A leucine, carried on a helix among mostly charged neighbours, was the most distinctive residue of the chosen site on the target, an XRE family transcriptional regulator from Mycobacteriaceae. Variants of a 70-residue minibinder were compared at this site, each against the best design so far, called the template. All structures and effects on binding came from computational prediction, and none was measured.

Target sequence: MSRRVLRGFDTTEFADVRRRRGLSVGELARLADVGVSTIHAWEAGRSTPQVDLLARVMEILDAPISQVVPIEPAERYPGDWRVLKGFTQPELAAQAKISTTTLRSIERAEFALTDANATTLAALLGITADEYRASYYCARHRPPGTPA

Starting binder: QPIDINDPEDMFRRLAEIAVGSKDPLAKAKRLNAREHLEAGISVAETAKRFEAYRPRIEELIEEEKRRRQ

In silico complex, binder last:
Amino acid sequence: MSRRVLRGFDTTEFADVRRRRGLSVGELARLADVGVSTIHAWEAGRSTPQVDLLARVMEILDAPISQVVPIEPAERYPGDWRVLKGFTQPELAAQAKISTTTLRSIERAEFALTDANATTLAALLGITADEYRASYYCARHRPPGTPA
Amino acid sequence: QPIDINDPEDMFRRLAEIAVGSKDPLAKAKRLNAREHLEAGISVAETAKRFEAYRPRIEELIEEEKRRRQ
């Protein structure tokens, strides 16, 4: 359940990106094959997007996910980097050739981050291994109860 | 080389090459088609119409690319 709660989603910026493209919610839903009620719920703040659906929508809008998920690089956890590339945990885990459970544990800093995994995950995310390690450290030292 | 929406065969071949790595290549190609046409200022209705008119050929192009990568 925690991996369905997307950190940092900015509802106002999302609606603004859609409006700047001249698309109604219904038109965007049709083009992205996402439910109309789903997009309404995102814009109203009633729910946060699943990353795969957000990636579809942002592809149509031709805007980076970072524009609607404006977490500063220095404050990002490993899962935030994954979200910004539009990967679900199973998708990234498969490409990194590790289990989804292992990836989830790494992202929550509950499983050791080996140098091999840092290198592989960083490459898949288009960042340096040091950037990935920094995000792992941030997650490890996050306030109690903070989702990662 | 920029994608030319007025050359649909070349455009969709290039979109198929991008889309084939996706879990659902046809759906990916549809979204990429939408992005290209909206950037060019084409209406949502016309964008969808062009995709649907070319859909059978897009499916062939995706299958061609899958075979080429085997």
């Amino acid at each position: 359940m925690s991996r369905r709660v997307l950190r940092g989603f900015d509802t106002t910026e999302f609606a603004d990106v859609r409006r700047r493209r001249g698309l109604s919610v219904g038109e965007l839903a049709r083009l992205a094959d996402v439910g109309v009620s789903t997009i309404h719920a995102w814009e109203a703040g009633r729910s946060t997007p699943q990353v795969d659906l957000l990636a579809r929508v942002m592809e149509i809008l031709d805007a980076p996910i970072s524009q609607v998920v404006p977490i500063e690089p220095a404050e990002r956890y490993p899962g935030d980097w994954r979200v910004l590339k539009g990967f679900t945990q199973p998708e990234l885990a498969a490409q990194a050739k590790i289990s989804t459970t292992t990836l989830r544990s790494i992202e929550r800093a509950e499983f050791a981050l080996t140098d091999a995994n840092a290198t592989t995950l960083a490459a898949l995310l288009g960042i340096t291994a040091d950037e990935y390690r920094a995000s792992y450290y941030c997650a490890r030292h996050r306030p109690p109860g903070t989702p990662a | 080389q920029p994608i030319d929406i007025n050359d649909p065969e070349d455009m969709f071949r290039r979109l198929a090459e991008i889309a084939v790595g996706s879990k659902d290549p046809l759906a990916k190609a549809k979204r990429l088609n939408a992005r290209e046409h909206l950037e060019a200022g084409i209406s949502v209705a016309e964008t969808a119409k062009r995709f649907e008119a070319y859909r059978p050929r897009i499916e062939e192009l995706i299958e061609e690319e899958k075979r080429r990568r085997q």

The first template met the target mainly through helix 2. Binder Lys28 and Arg31 formed salt bridges with target Glu59, and binder Lys30 with target Asp33. Further along, Ala34 lay against that helical leucine, target Leu31, while Arg35 and Leu38 rested on target Asp62 and Leu23, respectively. Binder Glu39 also sat near Asp62. From helix 3, Val44 reached target Glu27 and Leu31, and Lys23, in a binder loop, paired with target Glu91.

## Round 1: R31F

The swap R31F, in helix 2, ranked far worse than the starting design. Binder Arg31 had lain against target Arg56 and Ile60 and paired with Glu59, despite the nearby positive charge of Arg56. With phenylalanine, the binder could not be placed reliably. A rigid, uncharged ring probably could not replace a side chain that offered both packing and a salt bridge.

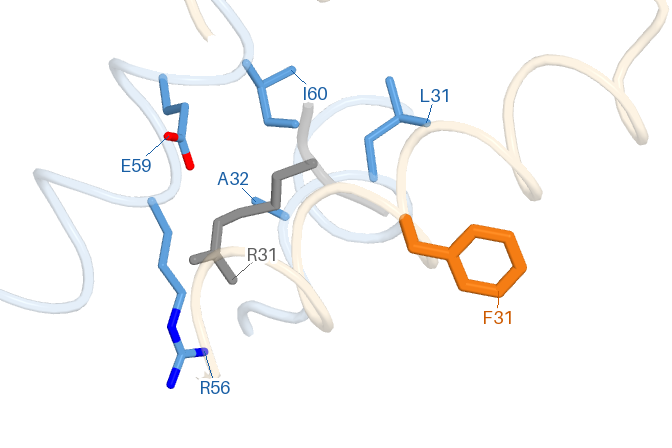
R31F laid onto the template's pose near target Arg56, Glu59 and Ile60, with the old side chain gray, the new one orange and target residues blue. Dashes in these pictures mark polar contacts in a single prediction; the text follows the consensus of the predictions, so the two can differ.

## Round 2: R31Y/L38Y

With R31Y/L38Y, the binder was predicted to bind far worse. The tyrosines replaced the arginine paired with target Glu59 and the leucine resting on target Leu23, and no dependable complex emerged. Lost charge at one position or added bulk at the other could have been responsible.

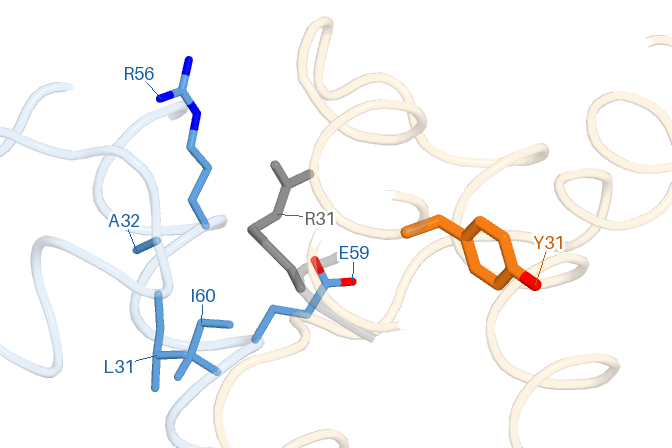
R31Y superimposed on the template's pose, beside target Arg56, Glu59 and Ile60.

## Round 3: L38G

The modelled interaction became much weaker with L38G. Binder Leu38 had given helix 2 a hydrophobic contact with Leu23 in a target loop, and without it the binder's position was uncertain. Glycine has no side chain to pack and tends to destabilize helices, so both effects may have contributed.

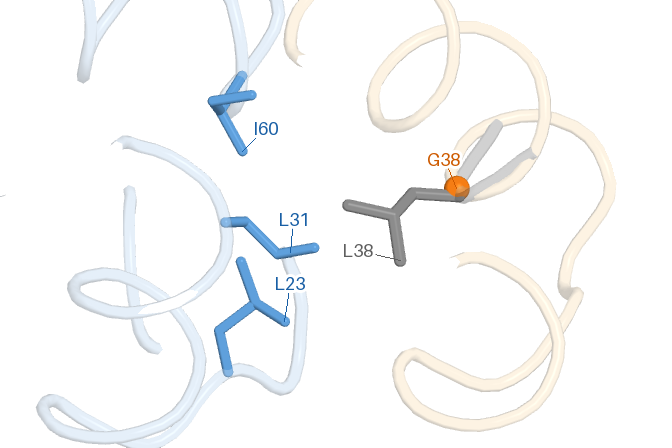
L38G laid onto the template's pose, with target Leu23, Leu31 and Ile60.

## Round 4: A48E

The swap A48E, in helix 3, ranked far better. Alanine had made no consistent contact, whereas the longer glutamate lay against target Arg30 and Leu31 and formed a salt bridge with the arginine. Binder Lys30 also gained a hydrogen bond to the backbone of target Arg30 and a contact with target Leu31. The added attachment on helix 3 thus seemed to help seat helix 2, and this variant became the template.

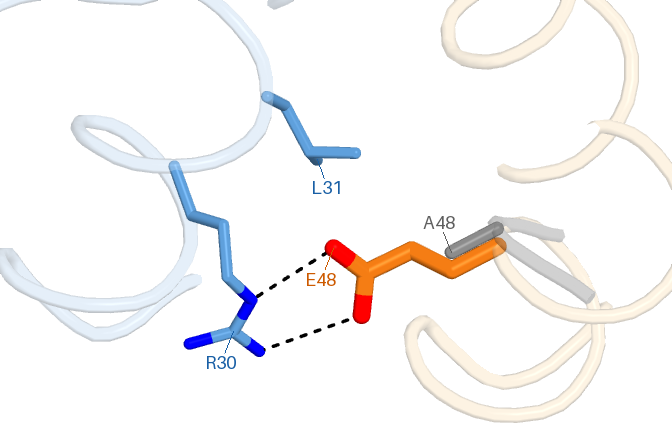
A48E beside target Arg30 and Leu31.

## Round 5: V44Y

Predicted binding was far worse after V44Y. Binder Val44, one turn from Glu48, had fitted against target Glu27 and Leu31. The tyrosine variant had no convincing placement, suggesting that its ring was too large for the space that valine had occupied.

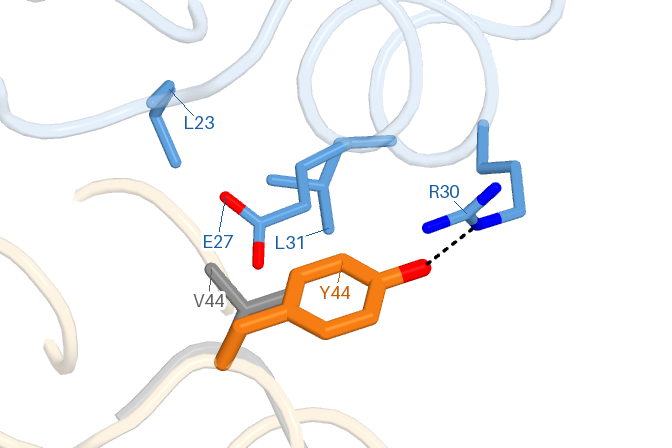
V44Y with target Leu23, Glu27, Arg30 and Leu31.

## Round 6: K23H/R31F

The pair K23H/R31F ranked far below the template. Binder Lys23 had by now only grazed target Glu91, while Arg31 had touched target Ala32, Arg56 and Ile60 and paired with Glu59. The variant's binding geometry was unresolved. R31F had been enough to produce such a loss in round 1, making it the likelier cause.

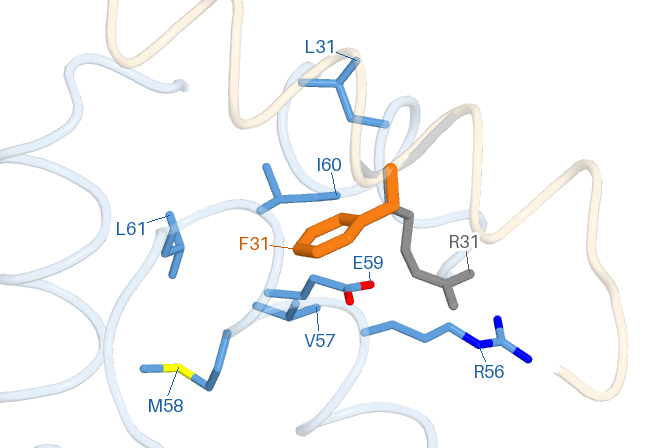
R31F overlaid on the template's pose, near target Arg56, Glu59 and Ile60.

## Round 7: R31Q

R31Q greatly weakened the modelled interaction, leaving no trustworthy pose. Glutamine is polar and flexible, but it is shorter than arginine and cannot form a salt bridge with target Glu59. Aromatic bulk therefore could not be the only problem at binder position 31, and the loss of charge or reach offered a more general explanation.

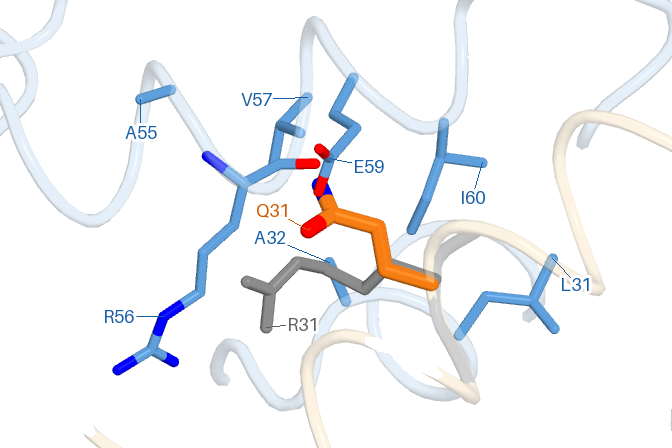
R31Q laid onto the template's pose, among target Ala32, Arg56, Glu59 and Ile60.

## Round 8: R31W/L38Y

The R31W/L38Y variant was predicted to bind much worse. Large rings replaced the binder's arginine at target Glu59 and its leucine at target Leu23, and the complex could not be modelled with confidence. As in round 2, the swaps could not be judged separately, but the presence of binder Glu48 did not compensate for them.

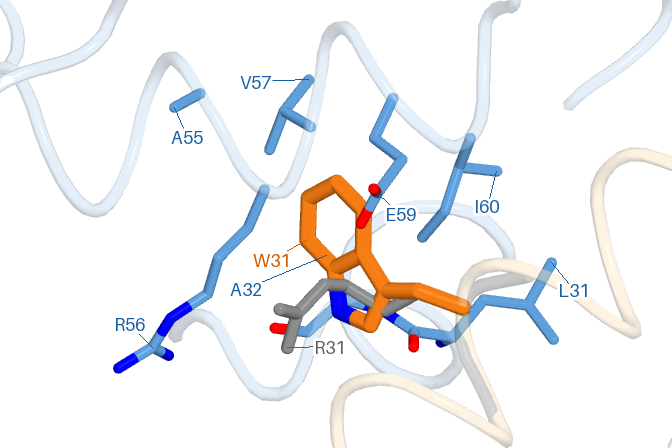
R31W superimposed on the template's pose, with target Arg56, Glu59 and Ile60.

## Round 9: A27H/E48Y

Together, A27H/E48Y ranked far worse. In helix 2, His27 made fuller contact with target Asp33 than alanine had. In helix 3, Tyr48 still leaned on target Arg30 but lacked glutamate's salt bridge and its contact with target Leu31. Binder Lys30 also lost its interactions with target Arg30, Leu31 and Asp33. Removing Glu48 plausibly undid the gain of round 4, although histidine may also have disturbed the lysine.

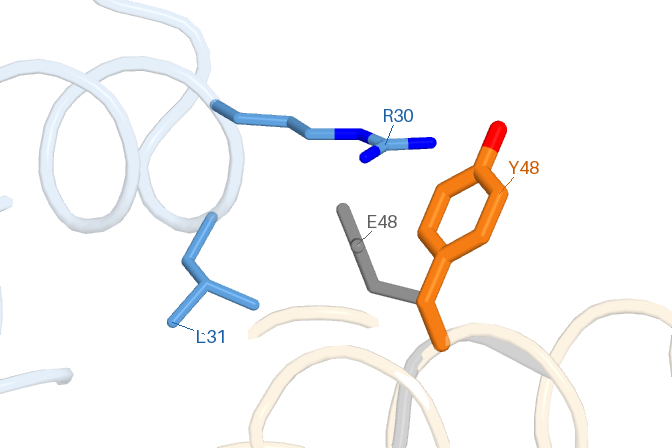
E48Y next to target Arg30 and Leu31.

## Round 10: V44L

With V44L, the modelled interaction grew far weaker. Leucine touched target Glu27 and Leu31 as valine had, yet binder Lys30 lost its backbone hydrogen bond to target Arg30, its packing against Leu31 and its salt bridge with Asp33. The slightly longer side chain may have shifted the binder enough to break contacts on the neighbouring helix. Like tyrosine, it pointed to limited room at position 44.

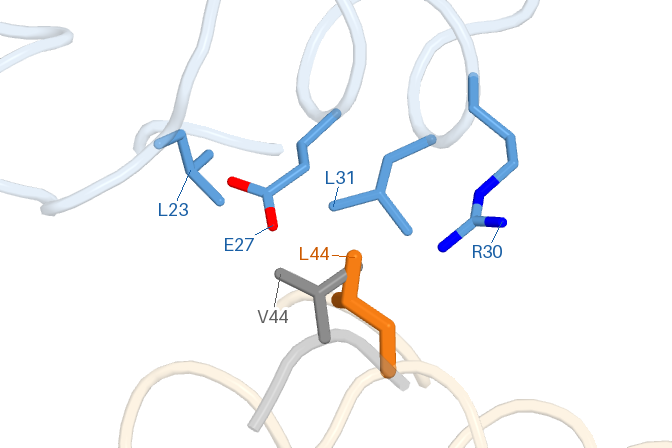
V44L among target Leu23, Glu27, Arg30 and Leu31.

## Round 11: K28H/A34M

The helix 2 swaps K28H/A34M made predicted binding much worse. His28 offered target Glu59 a hydrogen bond in place of lysine's packing and salt bridge. Met34 kept alanine's contact with target Leu31 and extended to Ile60, but binder Lys30 again let go of its target partners. Either the lost charge or crowding by methionine could have accounted for the decline.

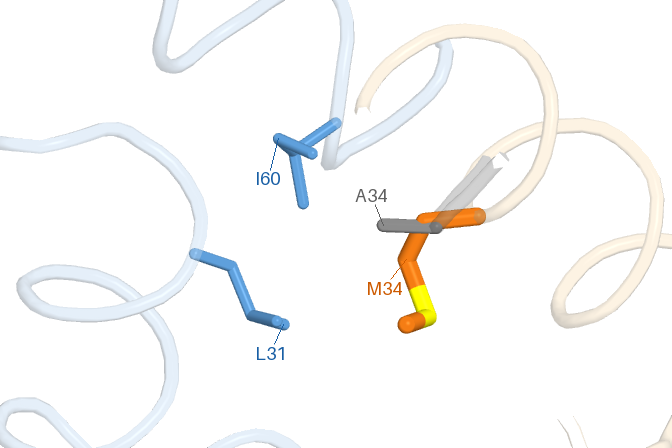
A34M with target Leu31 and Ile60.

## Round 12: A34I

On its own, A34I ranked far worse than the template. Like methionine, isoleucine reached target Ile60 as well as Leu31, while binder Lys30 lost its hold on target Arg30, Leu31 and Asp33. Extra hydrophobic contact thus came at the expense of polar interactions nearby. Alanine probably suited position 34 because it let helix 2 approach the target closely.

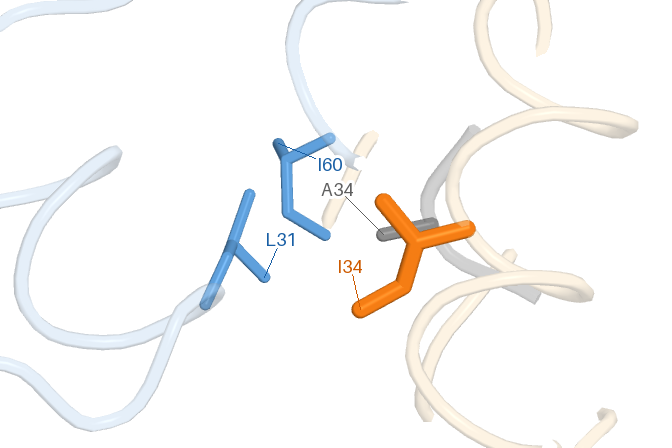
A34I beside target Leu31 and Ile60.

## Round 13: E63A

E63A left the ranking essentially unchanged, and the template was retained. Neither glutamate nor alanine at this helix 3 position engaged the target consistently. Binder Lys30 lost its packing against target Leu31 but kept its polar interactions, which suggested that those mattered more than the packing.

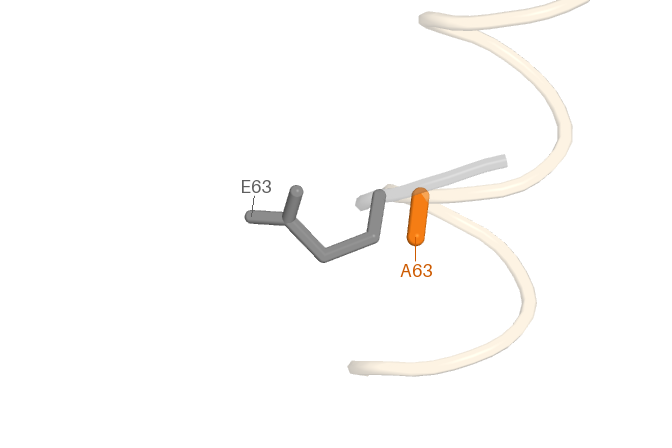
E63A, with no target residue near enough to be drawn.

## Round 14: K30W/R31Q

The binder carrying K30W/R31Q was predicted to bind far worse. The swaps removed adjacent positive charges on helix 2 that had paired with target Asp33 and Glu59, and no reliable arrangement was found. Because R31Q alone had a similar effect, the result revealed little about tryptophan at position 30.

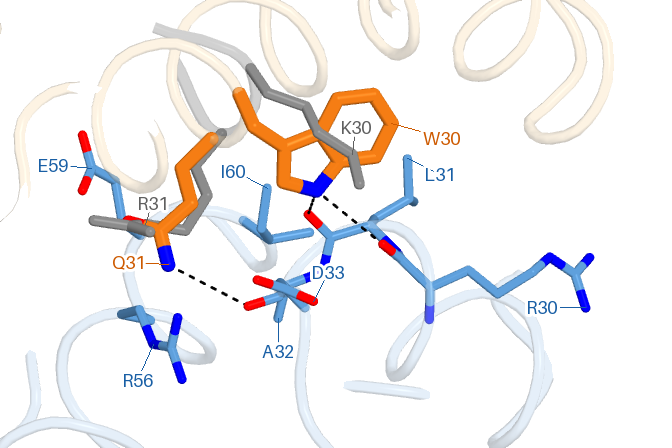
K30W/R31Q with target Arg30, Leu31, Asp33, Arg56 and Glu59.

## Round 15: K30L/R31Q

A much weaker modelled interaction followed K30L/R31Q. Leucine could in principle pack against target Leu31, but its side chain could neither pair with target Asp33 nor donate a hydrogen bond to the target backbone as lysine had. The pose was again uncertain, and the accompanying R31Q masked any separate effect of leucine.

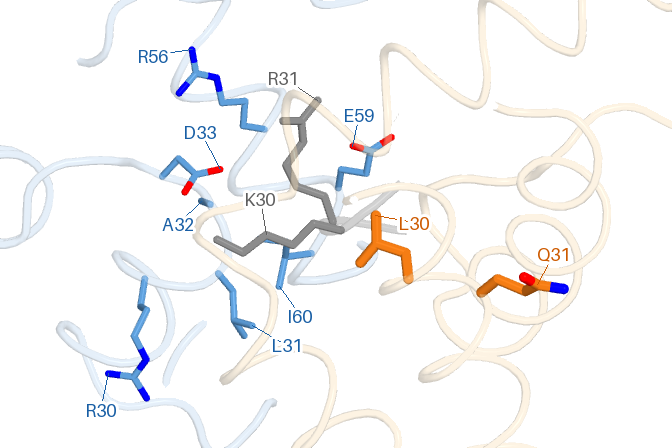
K30L/R31Q laid onto the template's pose, near target Arg30, Leu31, Asp33 and Glu59.

## Round 16: R31E

The charge reversal R31E ranked far worse. Binder Arg31 had sat near both target Arg56 and Glu59, so a glutamate could have been attracted by the first and repelled by the second. No credible complex resulted. Together with the neutral replacements, this implied that arginine's reach and pairing with Glu59 outweighed any repulsion from Arg56.

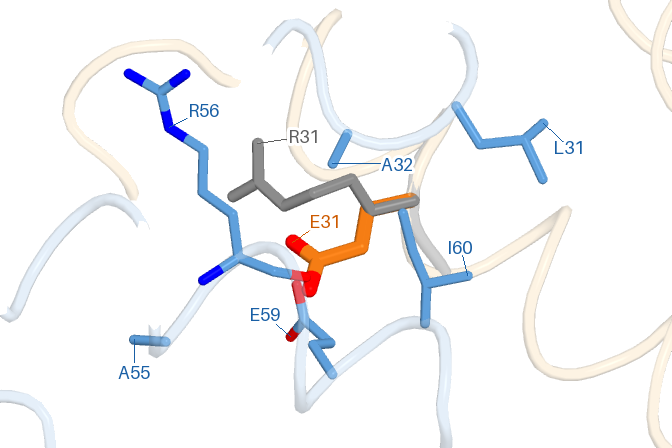
R31E overlaid on the template's pose, beside target Arg56, Glu59 and Ile60.

## Round 17: R35N

After R35N, in helix 2, predicted binding was far worse. Arginine had lain against target Asp62. The variant adopted a different pose, in which Asn35 touched target Ile65 and formed hydrogen bonds to the backbones of Ile65 and Leu84. These new contacts did not make up for the change, and the long, positive arginine had probably helped to maintain the original orientation.

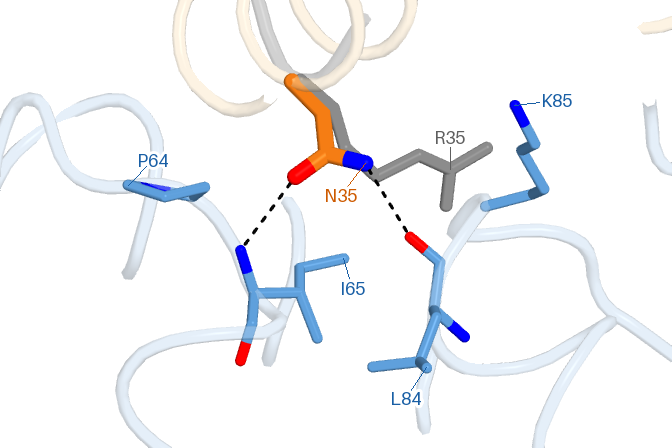
R35N with the old binder laid onto the new pose, near target Pro64, Ile65, Leu84 and Lys85.

## Round 18: F12M/E39K

The pair F12M/E39K ranked better than the template. In helix 2, Glu39 had held a negative charge close to target Asp62, and lysine turned that apposition into a salt bridge. Position 12, in helix 1, had no lasting target contact before or after. The charge reversal was the likelier source of the gain, although it was never tested alone. Both swaps were carried forward.

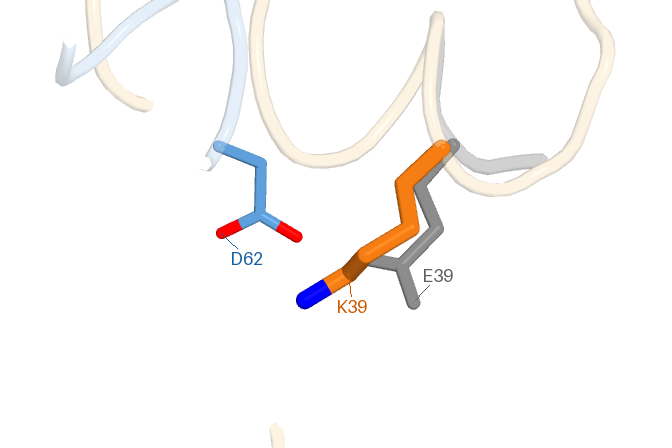
E39K beside target Asp62.

## Round 19: K28R/Y54R

With K28R/Y54R, the modelled interaction stayed about as strong as before. Arg28 reproduced lysine's packing and salt bridge with target Glu59, while position 54 in helix 3 made no steady contact as either residue. Both positive side chains appeared to serve at position 28, and neither swap was kept.

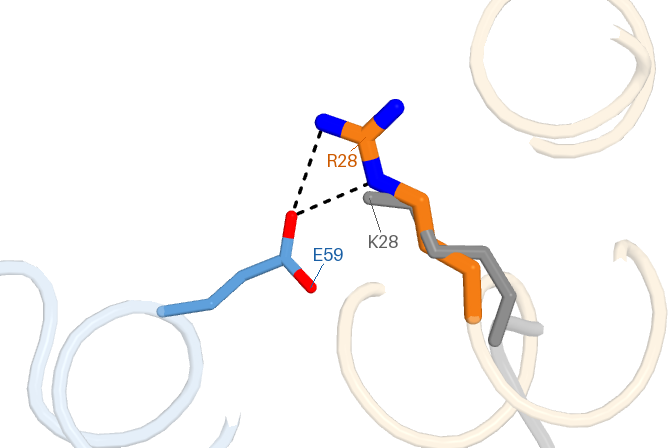
K28R next to target Glu59.

## What the target wanted from a binder

The best design overall was the template from round 18. It carried F12M/E39K/A48E, ranked far better than the start and had a confidently predicted interface.

Final binder: QPIDINDPEDMMRRLAEIAVGSKDPLAKAKRLNAREHLKAGISVAETEKRFEAYRPRIEELIEEEKRRRQ

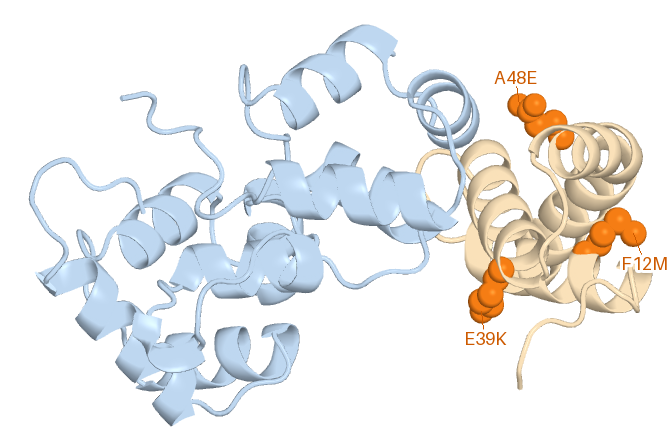
The whole final complex, with the target pale blue, the binder pale orange and side chains that differ from the start as orange spheres.

The predictions favored a positive face on binder helix 2, matched to the target's acidic residues. Arg31, paired with target Glu59, had the firmest support, since aromatic, neutral polar and acidic replacements each ranked far worse. Lysine or arginine at position 28 served the same glutamate. Binder Arg35 and, with less certainty, Lys39 suited target Asp62. Binder Lys30 linked target Asp33 and the backbone of target Arg30, and several large declines coincided with the loss of these links, although the lysine was never swapped alone. On helix 3 the preferred charge was negative, with Glu48 facing target Arg30.

Around the target's leucines, the predictions favored a close fit of modest nonpolar side chains: Ala34 against target Leu31, Leu38 against target Leu23, and Val44 nearby, touching only target Glu27 in the final model. They argued against enlarging binder positions 34 or 44, reducing 38 to glycine, shortening Arg35 to asparagine, or giving up the charge at 31 or 48. Added contacts tended to be favored only when the existing pose and its salt bridges survived.